Substitutions in a minibinder against a PRC-barrel protein

The starting design was a 66-residue minibinder that sat with a helix and part of its beta sheet against the target, a PRC-barrel domain-containing protein from Sphingomonadales. All structures and effects on binding described here came from computational prediction, not from measurement in a laboratory.

Target sequence: MTRTLSAGDAAVAAAPATLTPFTLLLGAKVADPSGATVGTVADIMLAAAPGQIVYVALSVGGIAGIGERLFAVPWGRFVVDPVGGTLAVDFSAAEFAGRDGFDKDNWPGAADPHLTPL

Starting binder: QSWRDASERYRERFLRLLQQVLALARDGETPSDEDVVEFEDDDGDRVIFRITRHGDLLRLSMARVR

Predicted starting complex, target first:
């Protein structure tokens, strides 16, 4: 039995108004305001009800599995380029300097408070 | 990149799966711990879109396996 879901049920569409499909965000490179690469989107964390983005897990550093750090970045820090499908943040990689991030064995339940405006 | 092309071909299937999972959660039902859409792109790479349940949260991820 297949439940039929309408596009109108997409409370997920309450995410960013310019919306890039979630499938394009996964693995996307993320730039800072100067255009420099900050990291890549590893995962997207949603609140299942009401279907909204809680944070984006941004992979920073890390080459060949060494030095990778994950940060739970609030969706509000992102800017989506709807034409190019590129993703940016409103801060530079300096924000992550000296920070370890979180590991994949302990997924946060909320965005990183250090990256969340007070 | 070939993953972007493959993602576009299977985008509707993954979004439909996500919509079904969100509808179950909205109705107060417990979604499966994991739901998967897997396909082979034109380059022969396997692409796996995954929805994993973490309590009241859902984690979306993508992996490519050559």

The binder's third strand paired with a target strand. Binder L58 and L60 made backbone hydrogen bonds to target L46 and I44, respectively, and binder D56 extended the pairing to target A48. Binder L57 and R59 packed around target M45, with R59 also forming a salt bridge to target D43. Binder L60, together with L18 from the helix, covered the hydrophobic target residues F22 and L46.

Each new design was made from, and compared with, the best one so far, called the template. Substitutions always refer to the binder.

The first design combined A23L and R26M, and it scored far below the template. Neither helix position held a steady contact with the target before or after, but the binder shifted. Its S7 and Y10 reached target V80 and P82, while F14 left target T23, and both L22 and D56 lost their contacts with target A48. The new contacts apparently did not repay the losses, though the cause of the shift was unclear.

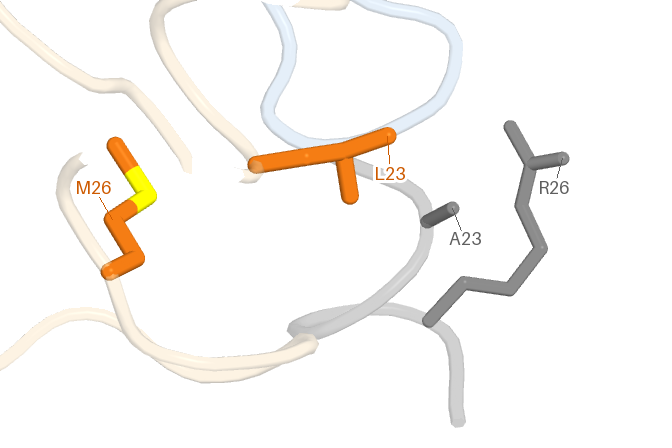
R26M and A23L, with the old binder laid onto the new pose, old side chains gray and new ones orange; target residues, blue in close-ups, are too distant to appear. In every panel, a dashed line is a polar contact in that particular model; some don't hold up in repeat predictions, and the text doesn't count them.

R13E, Q19R and P31V together left the score about level. Positions 13 and 31 remained out of steady contact, and the new arginine on the helix only grazed target L19. So marginal a contact probably added little, and the template was retained.

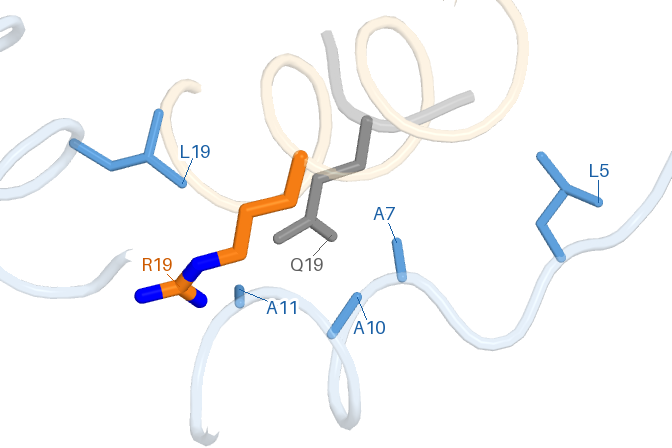
Q19R with target L5, A7, A10, A11 and L19.

A design with A23V and L24E roughly matched the template in silico. On the helix, V23 made no steady contact, while E24 formed a salt bridge to target R3 that leucine could not offer. Surface charge pairs compete with water, which may explain the lack of gain. Neither substitution was carried forward.

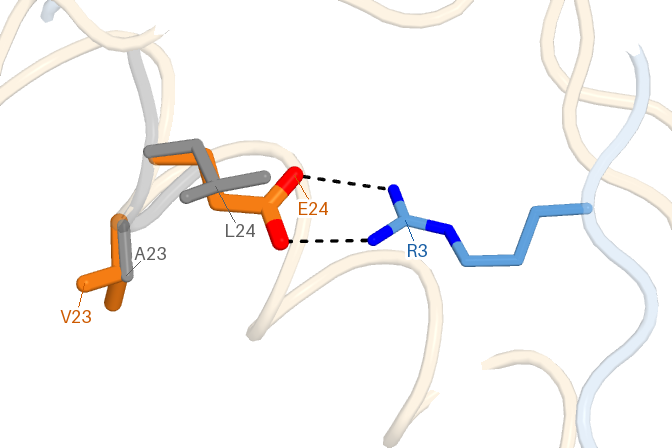
L24E and A23V with target R3, the old binder laid onto the new pose.

The combination of R11D, E29D and F49I was far inferior by the score, and no reliable pose was found. In the template, helix residue R11 lay against target T23, and F49 on the second strand covered target T23 and L26; loop position 29 had no steady contact. The shorter aspartate and isoleucine may have left this patch uncovered, although their effects could not be separated.

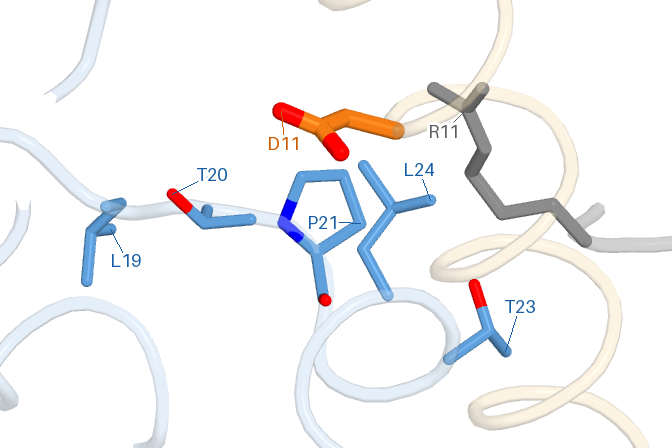
R11D laid onto the template pose, with target L19, T20, P21, T23 and L24.

D27Q, S61N and M62T were predicted to weaken binding greatly. Position 27 had made no steady contact, but on the third strand S61 had brushed target L26, A42 and D43, and M62 had rested on target L26. The new binder could not be placed with confidence. Threonine, shorter and more polar than methionine, was plausibly a poorer partner for that leucine.

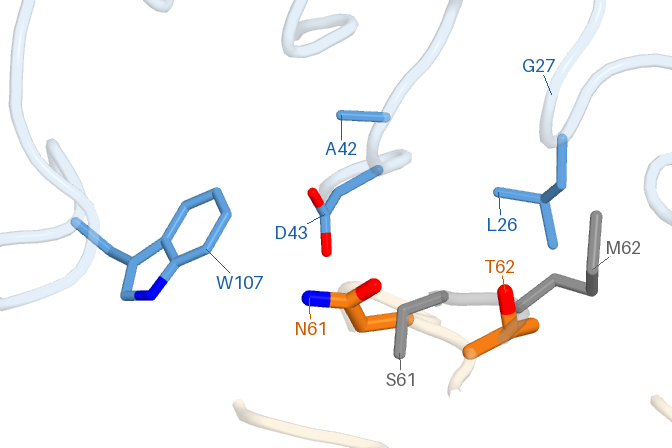
M62T and S61N laid onto the template pose, with target L26, G27, A42, D43 and W107.

With W3Y, R59E and L60D, the design underperformed severely in silico and had no dependable pose. W3 had only skimmed the target, so the strand substitutions were the likelier causes. R59E put a negative charge where arginine had paired with target D43, and L60D put another where leucine had nestled among target F22, I44 and L46.

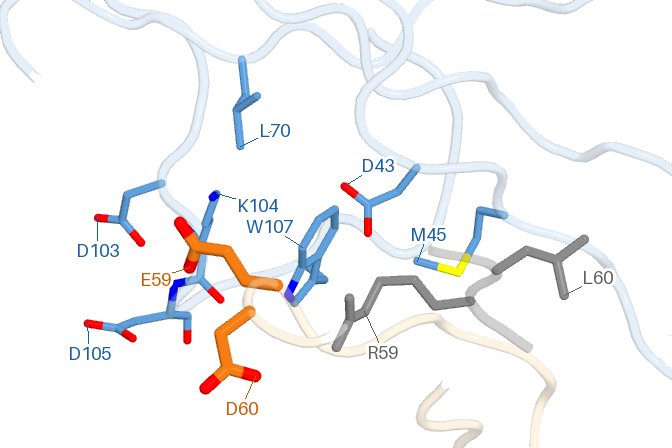
L60D and R59E laid onto the template pose, with target residues including D43, M45 and W107.

Another design joined L22I and R26K to L60D and scored far below the template, with its placement uncertain. Binder L22 had fitted against target A48 and G51, where a differently branched side chain might sit less well; R26 had no steady contact. The more probable difficulty was again the aspartate, since burying a charge among hydrophobic groups is costly.

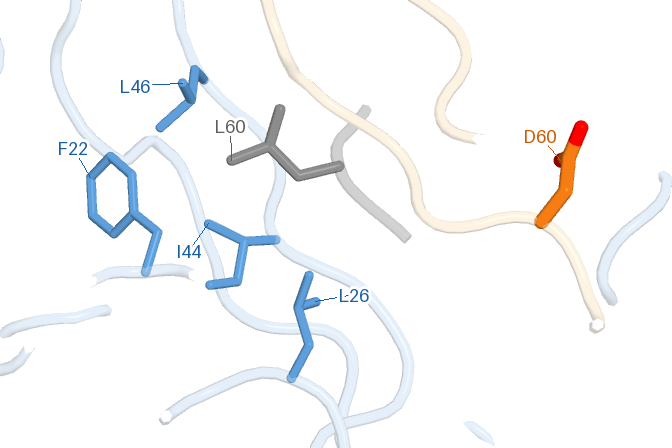
L60D laid onto the template pose, with target F22, L26, I44 and L46.

Pairing W3F with L60Y gave a greatly inferior score, and the prediction did not settle on a pose. Position 3 was peripheral, whereas L60 lay in the middle of the interface. Tyrosine's rigid ring and hydroxyl may have been ill suited to the space beside target F22 and L46.

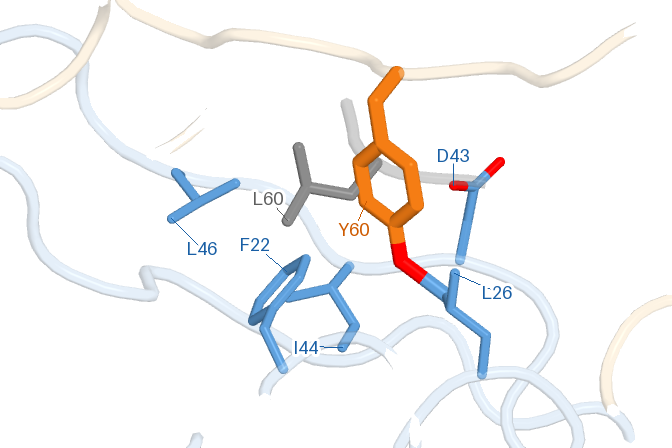
L60Y with target F22, L26, D43, I44 and L46.

F14Y, R59K and L60M together underperformed by a wide margin in silico, leaving no trustworthy pose. Each substitution was chemically conservative, but each altered a contact: F14 with target T23, R59 with target D43, M45 and W107, and L60 with the hydrophobic patch. This suggested that shape mattered, beyond charge or hydrophobicity, at one or more of these positions.

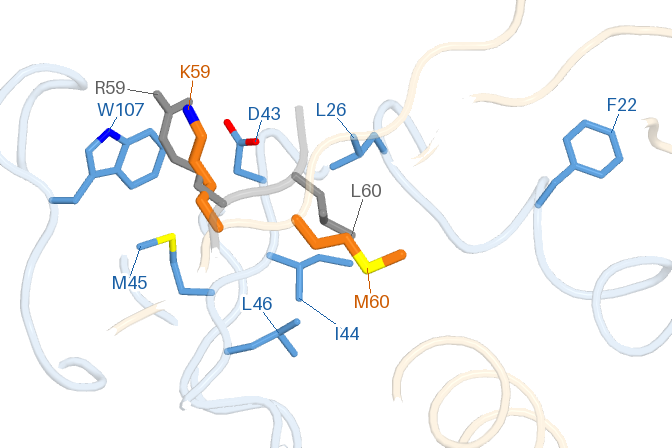
L60M and R59K with target residues including F22, D43, M45, L46 and W107.

For Q20M with S61Y, the prediction was much weaker binding. Helix residue Q20 had no steady contact, and S61 had only light ones near target A42 and D43. Tyrosine might have crowded the paired strands, but without a reliable new pose the contacts did not explain the result.

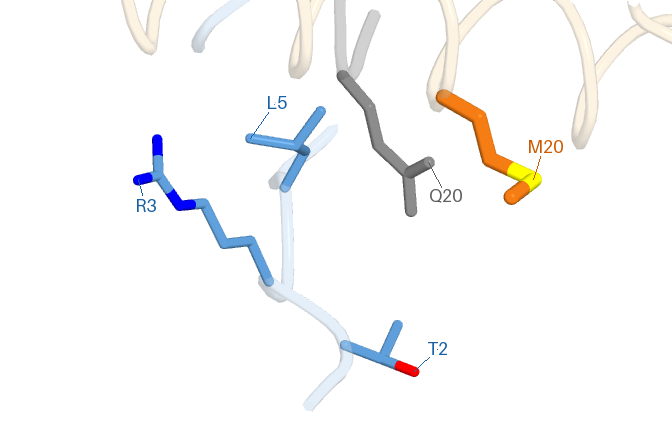
Q20M laid onto the template pose, with target T2, R3 and L5.

The design carrying L15N and A63R scored above the template. The pose shifted, and N15 on the helix packed against target L19, where leucine had made no steady contact. Position 63 on the third strand had no steady contact with either side chain. The added packing may have helped, but neither substitution was tested alone. Both were carried forward in the new template.

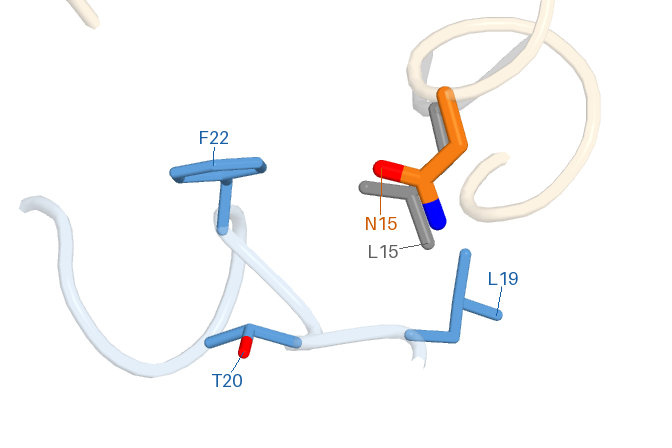
L15N with target L19, T20 and F22.

On this background, L18F and L57R scored far lower, and the binder had no well-defined placement. L18 had fitted against target F22 and L46, and L57 against target M45, A47 and G109. A larger ring at the first site or a charge at the second could have disrupted this largely nonpolar packing.

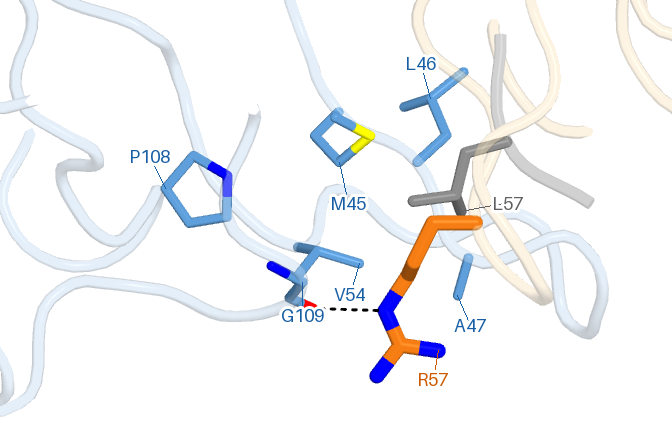
L57R with target M45, L46, A47, V54, P108 and G109.

F49M and R59M were predicted to weaken binding sharply, and no convincing pose emerged. Methionine at 49 lacked the flat ring that had covered target T23 and L26. At 59 it kept a long chain that might lie along target M45 and W107, but it could not form the salt bridge to target D43. Either loss may have contributed.

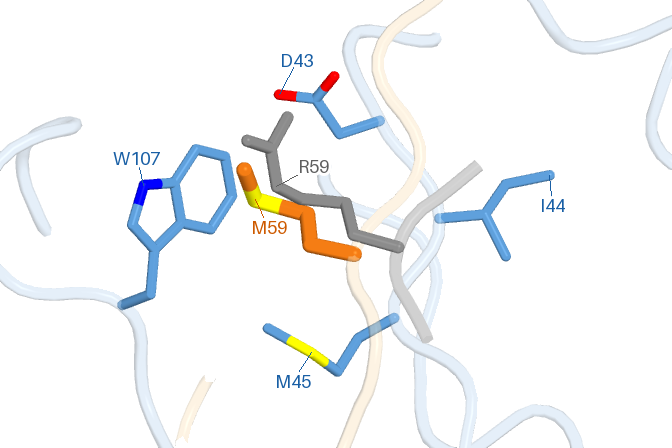
R59M with target D43, I44, M45 and W107.

A design with F49T and M62N proved far inferior by the score. T49 lost the contacts that phenylalanine had made with target T23 and L26, although N62 still packed against target L26. The binder shifted, and the backbone hydrogen bond from its D56 to target A48 disappeared. Smaller, polar side chains at this patch thus seemed to loosen the strand pairing as well.

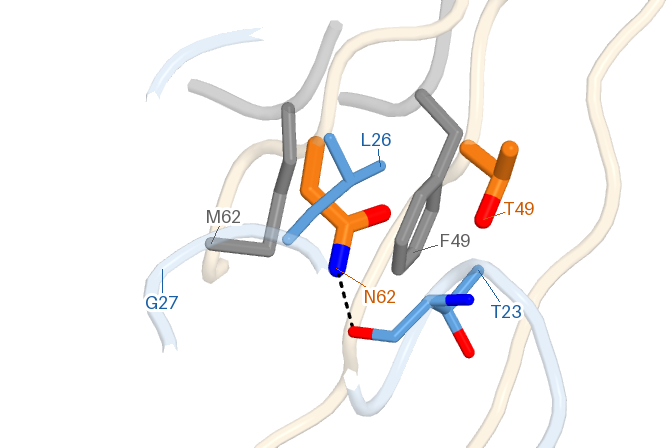
M62N and F49T with target T23, L26 and G27.

L57M combined with L60F underperformed heavily in silico. M57 kept target M45 and G109 but exchanged target A47 for V54. F60 retained its packing with target F22 and L46 and its backbone bond to target I44, while losing packing against that isoleucine. In the shifted pose, binder F14 gained target P21 and binder L22 lost target G51. Keeping the strand hydrophobic was apparently not enough to preserve its fit.

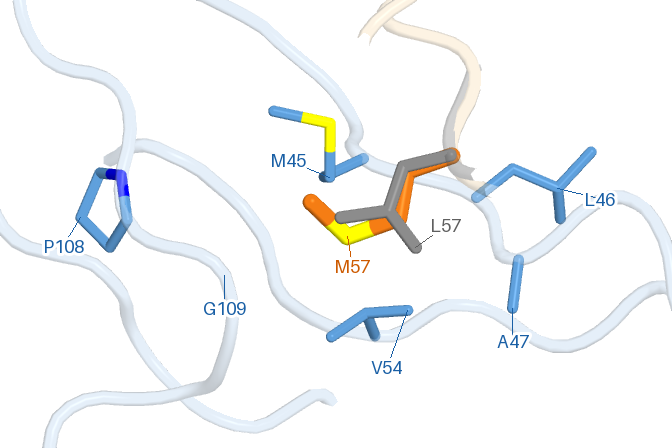
L57M with target M45, L46, A47, V54, P108 and G109.

The substitutions L18W and L58R put the score far below the template's and left the pose unresolved. Tryptophan was possibly too large for the leucine's place against target F22 and L46. Arginine could in principle keep the backbone bond to target L46, but it brought a charge to where L58 had packed against target A48.

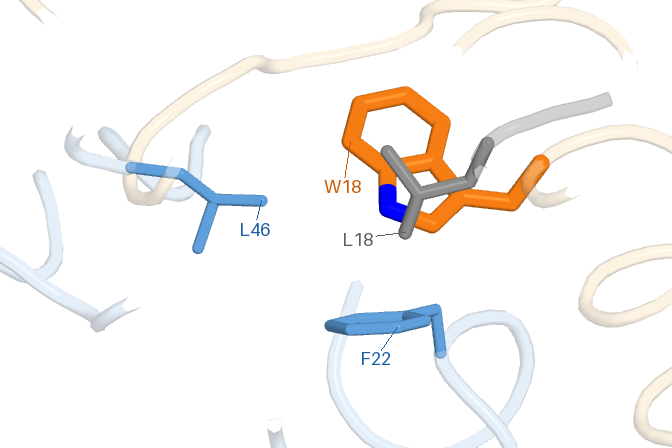
L18W laid onto the template pose, with target F22 and L46.

With W3F, Y10P and R46I, the design outperformed the template in silico. These positions lay in the N-terminal loop, the helix and the second strand, and none had a steady target contact before or after. Elsewhere, binder L60 stopped packing against target I44 but kept its backbone bond. The contacts did not explain the gain, and proline usually disturbs a helix. All three substitutions entered the template.

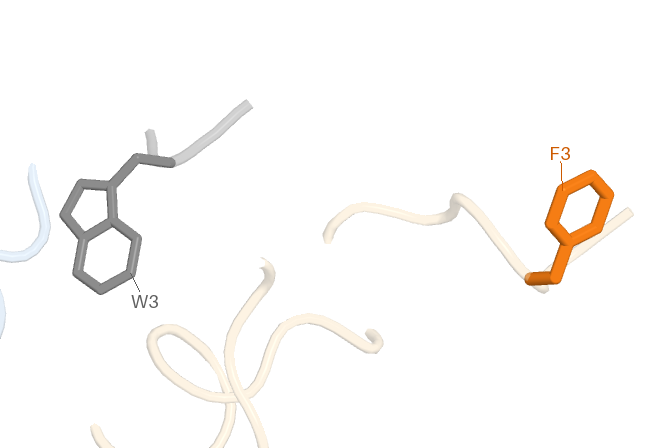
W3F, with the old binder laid onto the new pose and no target residue near enough to draw.

Introducing L18R and R59F was predicted to weaken binding greatly, and the binder could not be positioned reliably. Arginine brought a charge to the site that had faced target F22 and L46, while phenylalanine removed the charge that had paired with target D43. Both appeared chemically mismatched to their surroundings, and the template stood.

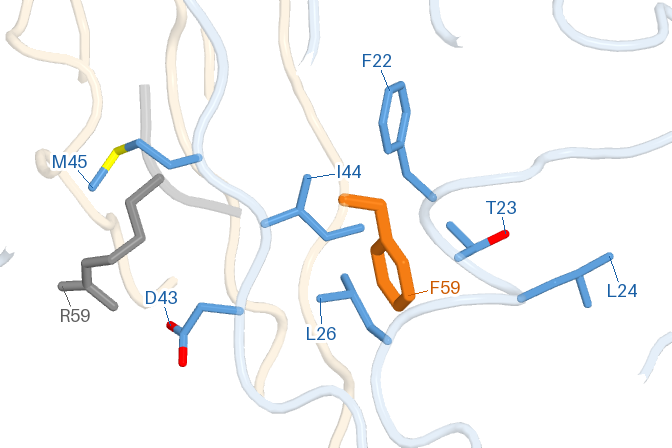
R59F laid onto the template pose, with target residues including F22, D43, I44 and M45.

The best design overall carried W3F, Y10P, L15N, R46I and A63R. It scored far above the starting design, and its confidently predicted interface preserved nearly all the original contacts.

Final binder: QSFRDASERPRERFNRLLQQVLALARDGETPSDEDVVEFEDDDGDIVIFRITRHGDLLRLSMRRVR

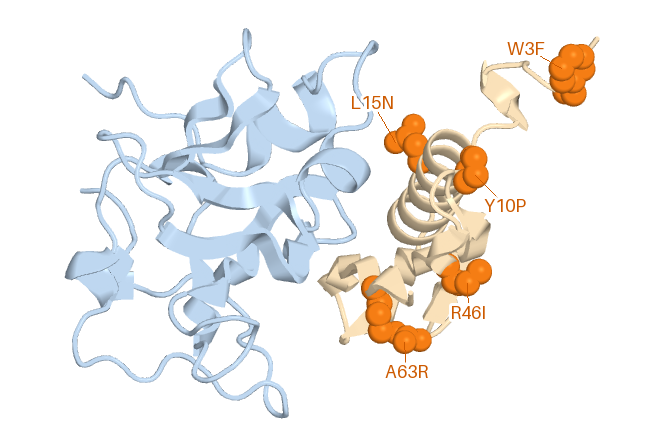
The final complex, with the target pale blue, the binder pale orange and side chains that differ from the start as orange spheres.

The predictions favored a binder that paired its backbone, at positions 56, 58 and 60, with target A48, L46 and I44. Around this pairing they favored leucines at 18 and 60 against target F22 and L46, at 57 against target M45, and at 22 and 58 against target A48. Arginine at 59 supplied both a charge for target D43 and packing for target M45 and W107, the latter also met by binder H54. Phenylalanine at 49, supported by binder R11, F14 and M62, covered the patch formed by target T23 and L26.

Because substitutions always came in groups, these individual preferences remained inferences. The pattern argued against charges or aromatic rings at 18 and 60, against smaller polar residues at 49 and 62, and against replacing R59, even with lysine. The predicted gains came from designs that kept these central side chains and changed positions with no steady target contact in their template, although such changes could also be neutral or harmful.